Client: What chemical problem does this site on the cyanophage outer membrane protein-like beta-barrel domain-containing protein pose?

Consultant: Its strands offer backbone groups that need hydrogen-bond partners, beside a surface mixing hydrophobic patches with both charges. A binder has to suit them together. All structures and binding effects here are computed, not measured.

Client: The target sequence is: MILKGIAATAATLALSGPALAGPFYANFERNDGFVGSQHGGAINELHVGVDGKLAENVSAYAQAGPAYLQPSSGDGDTQFSGKAGASVAISDSLGAYGEVSFLTGDDDASYGIKTGLRYDF

The starting minibinder is: GKSLIIEFTFAKSKSPEEADFFFSRSLSEARRRGERILLAIEYYSYDPEEGTIYLILLRISEN

Backbone model:
Amino acid sequence: MILKGIAATAATLALSGPALAGPFYANFERNDGFVGSQHGGAINELHVGVDGKLAENVSAYAQAGPAYLQPSSGDGDTQFSGKAGASVAISDSLGAYGEVSFLTGDDDASYGIKTGLRYDF
Amino acid sequence: GKSLIIEFTFAKSKSPEEADFFFSRSLSEARRRGERILLAIEYYSYDPEEGTIYLILLRISEN
């Protein structure tokens, strides 16, 4: 049975500036999943990443690192996750972006593809 | 001014927990950027031959 919680809770800590040289950054993210009011598990991700501009109107990023999966019952599991994406300004008011991501598992990995549009009024 | 953001997510996973995390991550990312979520719709499809769960998620938000 696939069931989605309405609420998603994330805690994010990001470090940038003088602690990391150049375009590099570190990111910690925790995502909790819920089925109604019941906690369905969590993923904690600690990534090191890089971002930059590829052109005047194109930017990109990539990040990866360990991922600690905490199911609602049972022992946690340490895996590896990452994502990479880019965005493009199509015009002064319109932009587009995409991202691919992965999360390892014991046998098979999970993958995600995300695309979006941003329109400024 | 304001911005309107429309986002599609497609994910292939082997467990409901992993599929749920892709959904939760999309919402968390939007909130972290200061976006107000106007609509979030998720659709799941299960392929018994492959034993895989597919997620399609549409999110509309503004900033």

Binder I6, in the first strand, pairs its backbone with target L117. Is I6L likely to harm binding?

Consultant: No, it is likely neutral. Leucine keeps the pairing, which needs no particular side chain. The starting design remains the parent.

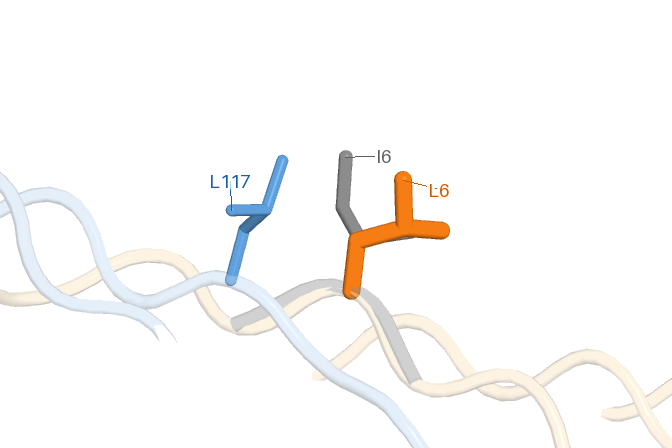
I6L beside target L117, with the old side chain gray, the new one orange and target residues blue. Dashes in these pictures mark polar contacts in a single prediction; a bond that most other predictions lack is treated as absent in the text.

Client: Binder E7 hydrogen-bonds to target Y97 and rests against Y97 and K114, while binder R31 has no steady contact. Does E7A+R31Q improve binding, or is it a liability?

Consultant: It is predicted to be a major liability, and no reliable bound arrangement emerges. Losing the glutamate's contacts is a plausible cause, but this design cannot separate the substitutions.

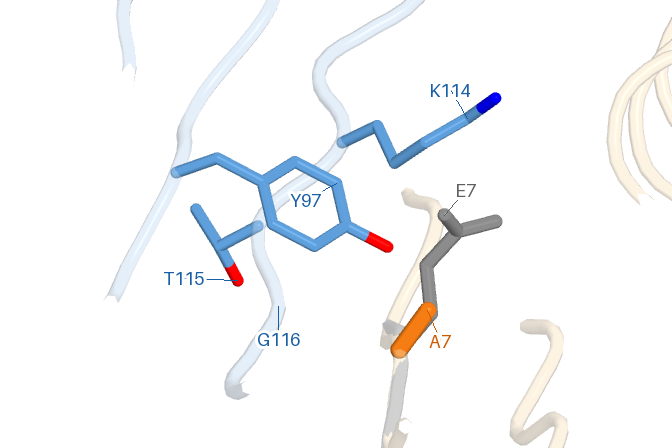
E7A with target Y97, K114, T115 and G116.

Client: Is E7M alone, replacing that same partner of target Y97 and K114, worth pursuing?

Consultant: No, predicted binding is far worse, again without a dependable pose. Methionine has length but no carboxylate, which suggests that polar chemistry matters here and could also explain the alanine result.

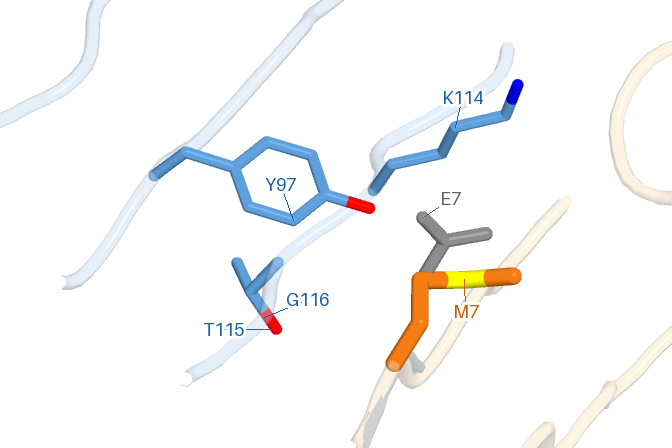
E7M with target Y97, K114, T115 and G116.

Client: In the helix, binder R25 leans on target N31. Does R25E bring stronger binding than the parent's?

Consultant: No, modelled binding about matches it. Glutamate forms salt bridges with target K83 and K114 but sits near target E29 and E45, so attraction and repulsion may cancel.

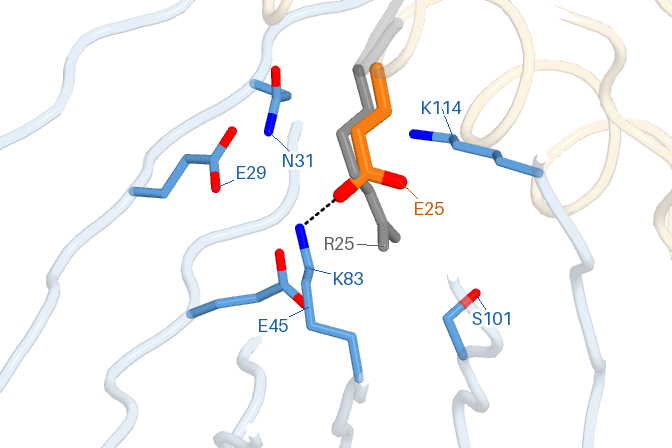
R25E among target E29, N31, E45, K83 and K114.

Client: Binder E42, in the second strand, has no consistent target contact. Is E42P likely to be harmful?

Consultant: No, it is likely very beneficial, and this becomes the parent. Proline only grazes target L3 and K4. Elsewhere, binder E7 gains a salt bridge with target K114, and binder R25 leaves target N31. Proline's constrained backbone may adjust how the binder sits, but its own contacts don't explain the gain.

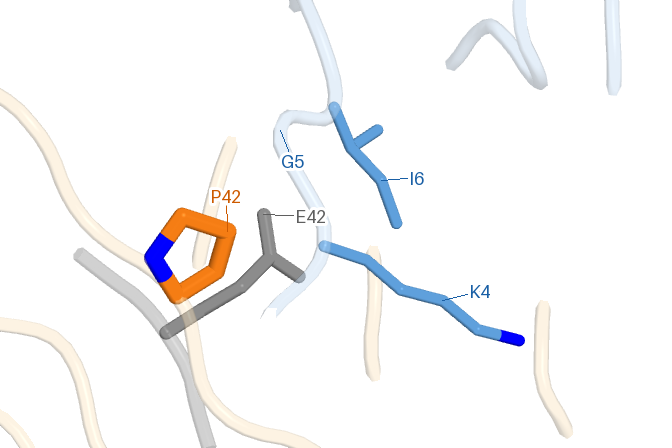
E42P near target K4, G5 and I6.

Client: Binder D20, in the helix, just brushes target I6. Does D20E help binding or hurt it?

Consultant: Neither, by prediction. The longer acid also skims target F34 and V35, probably too lightly to matter.

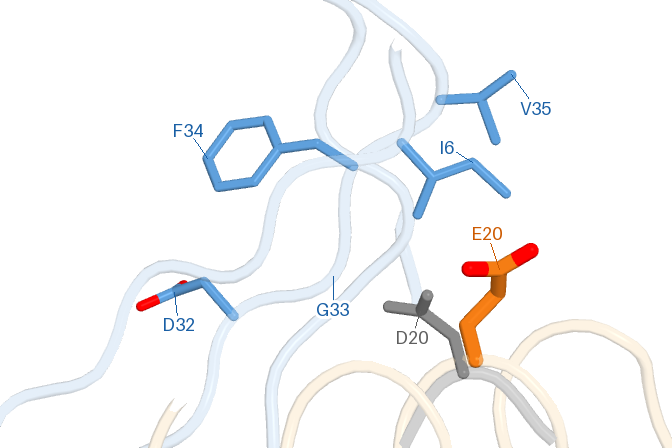
D20E near target I6, F34 and V35.

Client: Binder Y43, in the second strand, makes no lasting target contact. Is Y43L worth pursuing?

Consultant: Not for binding, which is predicted to stay about the same. Leucine finds no partner either. Binder K14 loses its salt bridge with target D108, apparently at little cost.

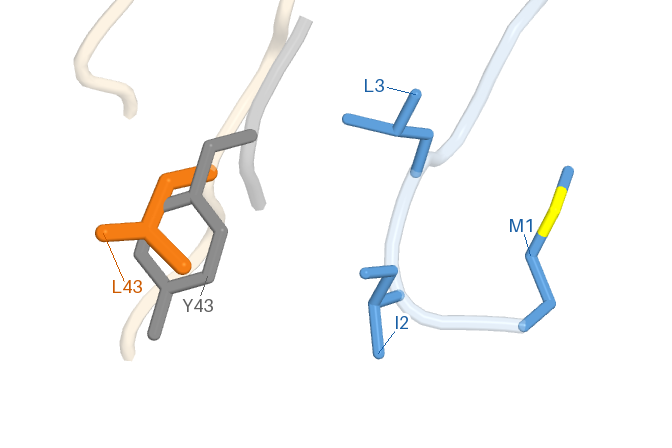
Y43L with target M1, I2 and L3.

Client: In the helix, binder E18 hydrogen-bonds to target S110. Binder R25 now bridges to target E99 and hydrogen-bonds to S101, close to the positive K83 and K114. Does E18R+R25K strengthen binding?

Consultant: Yes, stronger binding is predicted, and both substitutions enter the parent. Binder R18 lies against target L69 and L103, forms a salt bridge with D77 and hydrogen-bonds to the T104 backbone. Binder K25 rests on target N31 and I43 and pairs with E45. Binder S13 takes over bonding to target S110, and binder F21 gains target G41 and A42. Both new side chains seem to match a hydrocarbon stem to a packing surface and a positive tip to an acid, though neither can be credited alone.

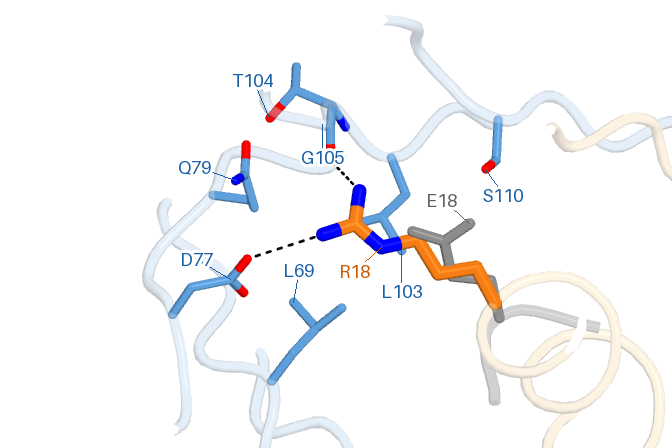
E18R with target L69, D77, L103, T104 and S110.

Client: Binder E17, also helical, touches target P71 and hydrogen-bonds to the S72 backbone. Is E17Q likely to harm binding?

Consultant: No, it is likely neutral. Glutamine holds no steady contact, and binder R18 loses its bond to target T104, while binder S13 settles against target S110. The lost contacts appear dispensable.

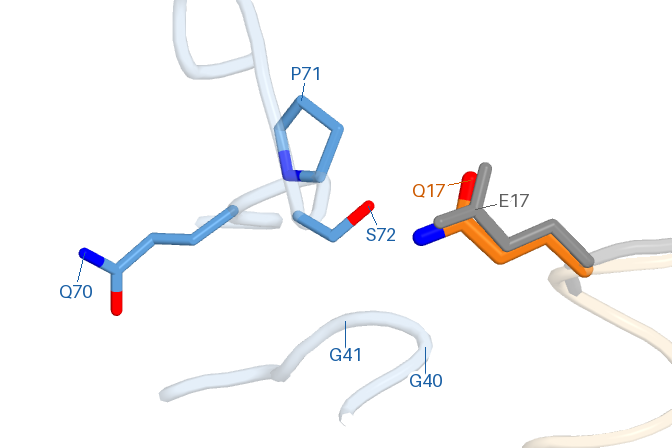
E17Q near target Q70, P71 and S72.

Client: Binder K14, in a loop, packs and forms a salt bridge with target D108. Binder F22, in the helix, covers target S110, Y111 and G112. Is K14E+F22Y an improvement or a liability?

Consultant: A predicted liability, so the parent stays. Binder E14 still touches target D108, now hydrogen-bonding to its backbone. Binder Y22 keeps target Y111 and G112, but both it and binder S13 lose their contact with target S110. Placing acid beside acid could be costly, as could crowding in a hydroxyl.

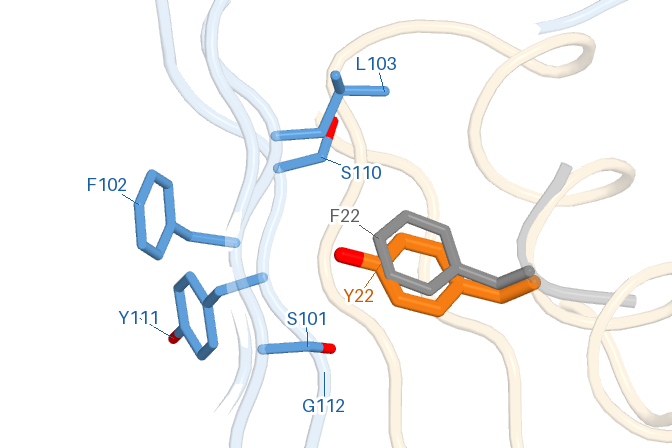
F22Y with target S101, S110, Y111 and G112.

Client: Binder I6 and F10 pair through their backbones with target L117 and I113, respectively. Is I6V+F10V worth pursuing?

Consultant: Not for binding, which is computed to be essentially unchanged. Both pairings survive, and binder T9 gains contact with target K114. Valine suits strands, and presumably the backbone does the work here.

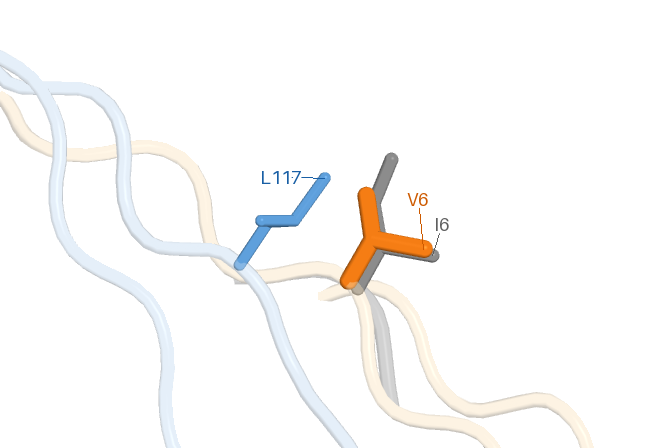
I6V beside target L117.

Client: Binder K2 and F8 make backbone hydrogen bonds with target F121 and T115, respectively. Does K2H+F8V give stronger binding?

Consultant: No, predicted binding is level with the parent's. The backbone bonds persist, histidine leans on target F121, and binder K14 loses its salt bridge. Again, strand pairing seems to tolerate different side chains.

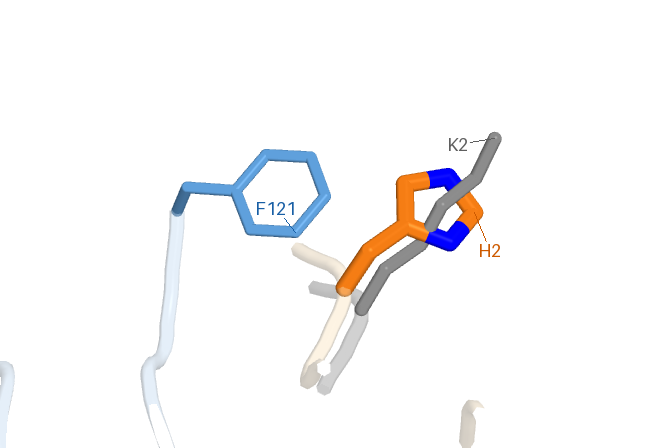
K2H beside target F121.

Client: Binder K25 sits against target N31 and I43 and pairs with E45. Is K25Y likely to be harmful?

Consultant: Yes, likely very harmful. Tyrosine scarcely reaches target E45 and K114, and the binder shifts. Binder K14 and E29 lose their salt bridges to target D108 and K114, and binder R32 loses its hydrogen bond to target T12. Since glutamate is tolerated here in an earlier parent, the rigid ring is a likelier problem than lost positive charge alone.

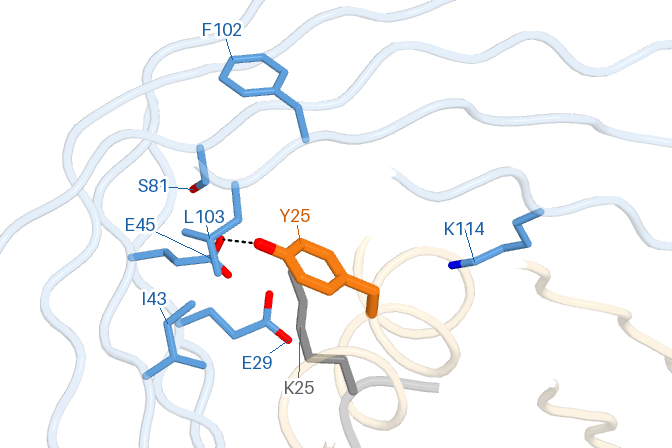
K25Y among target E29, I43, E45 and K114.

Client: Binder L55, in the third strand, has no stable contact with the target. Does L55A improve binding, or is it a liability?

Consultant: It improves predicted binding and joins the parent. Alanine has no target partner either, but binder F10 now packs against target I113 and binder F22 against target S101, while binder K14 loses its salt bridge. The smaller side chain may let the binder settle differently, though the contacts don't establish that.

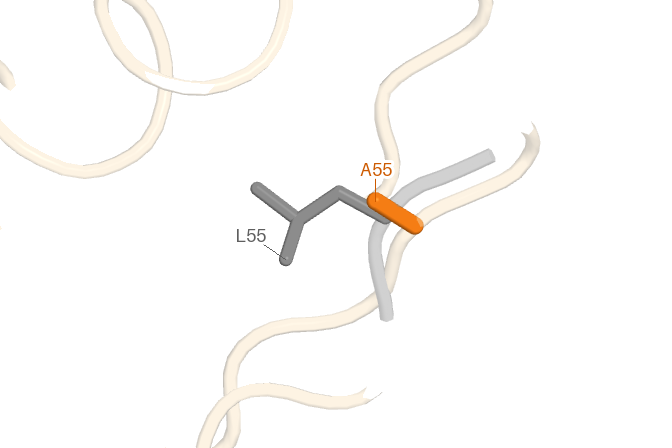
L55A, with no target residue close enough to be drawn.

Client: In the helix, binder F21 spans target G41, A42, I43 and L69, and binder K25 touches target N31 and pairs with E45. Is F21Y+K25R worth pursuing?

Consultant: Not for binding, where the prediction hardly moves. Tyrosine packs against target L103 instead, and arginine only brushes target N31, without the salt bridge. The new packing may compensate, but the contacts don't fully explain the tie.

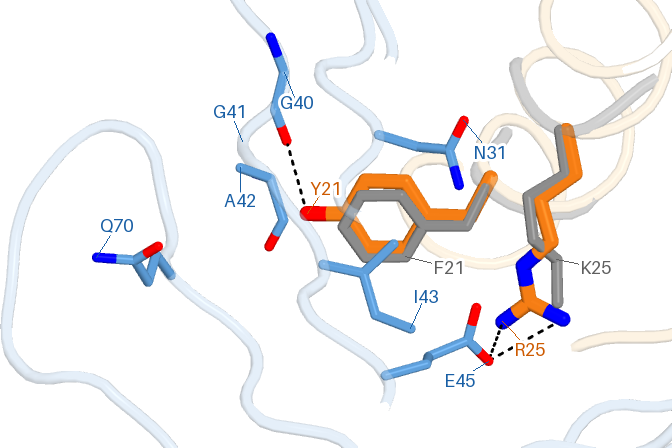
F21Y+K25R with target N31, G41, A42, I43 and E45.

Client: In the first strand, binder I5 rests on target Y97 and R118, and binder A11 grazes target Y111 and G112. Does I5L+A11S bring stronger binding?

Consultant: No, modelled binding weakens. Leucine keeps target R118 but loses Y97, while serine makes the same faint contacts as alanine. Binder S13 loses its hydrogen bond to target S110, binder R18 its salt bridge to target D77, and binder F22 its packing on target S101. Isoleucine's branching may fit better, but serine could share the blame.

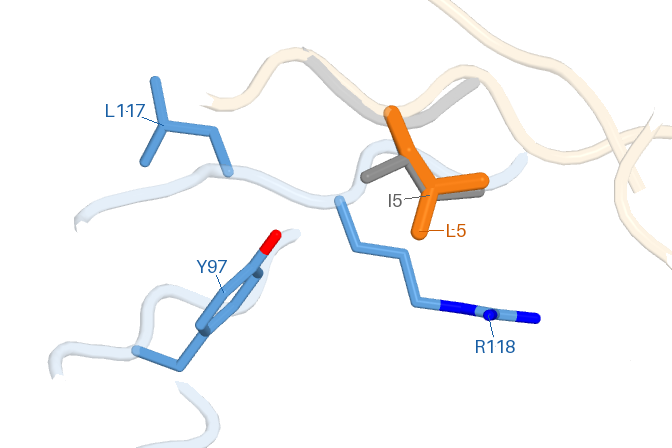
I5L with target Y97, L117 and R118.

Client: Which design is best overall?

Consultant: The one carrying E18R+R25K+E42P+L55A. It is predicted to bind far better than the start, with a confidently modelled interface.

Its sequence is: GKSLIIEFTFAKSKSPERADFFFSKSLSEARRRGERILLAIPYYSYDPEEGTIYAILLRISEN

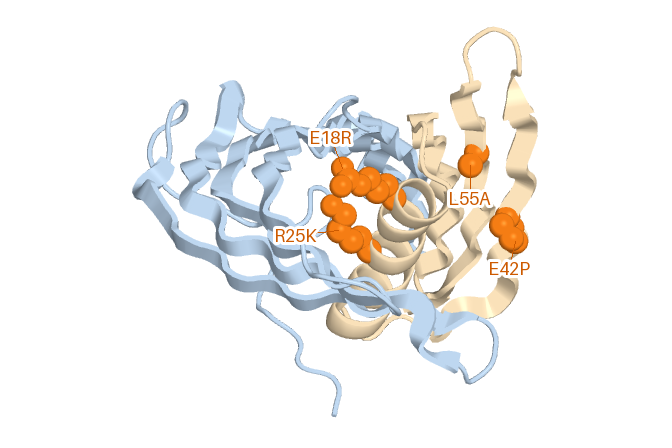
The final complex, with the target pale blue, the binder pale orange and side chains that differ from the start as orange spheres.

Client: So what does this target want from a binder?

Consultant: The predictions favor a strand whose even positions from 2 to 12 pair with the target backbone from F121 to Y111. Side chains at binder 2, 6, 8 and 10 have some freedom. Binder 7 is more demanding, favoring glutamate beside target Y97 and K114, and isoleucine is the safer choice at binder 5.

Along the helix, they favor arginine at 18 together with lysine at 25, reaching target D77 and E45. Phenylalanines at 21 and 22 supply packing, though 21 accepts tyrosine alongside arginine at 25. Binder E29 pairs with target K83 and K114, and binder R32 with target E29, but neither is varied here. Proline at binder 42 and alanine at 55 are favored too, probably indirectly.

The predictions argue against removing the carboxylate at 7, placing tyrosine at 25, or introducing the pairs K14E+F22Y and I5L+A11S.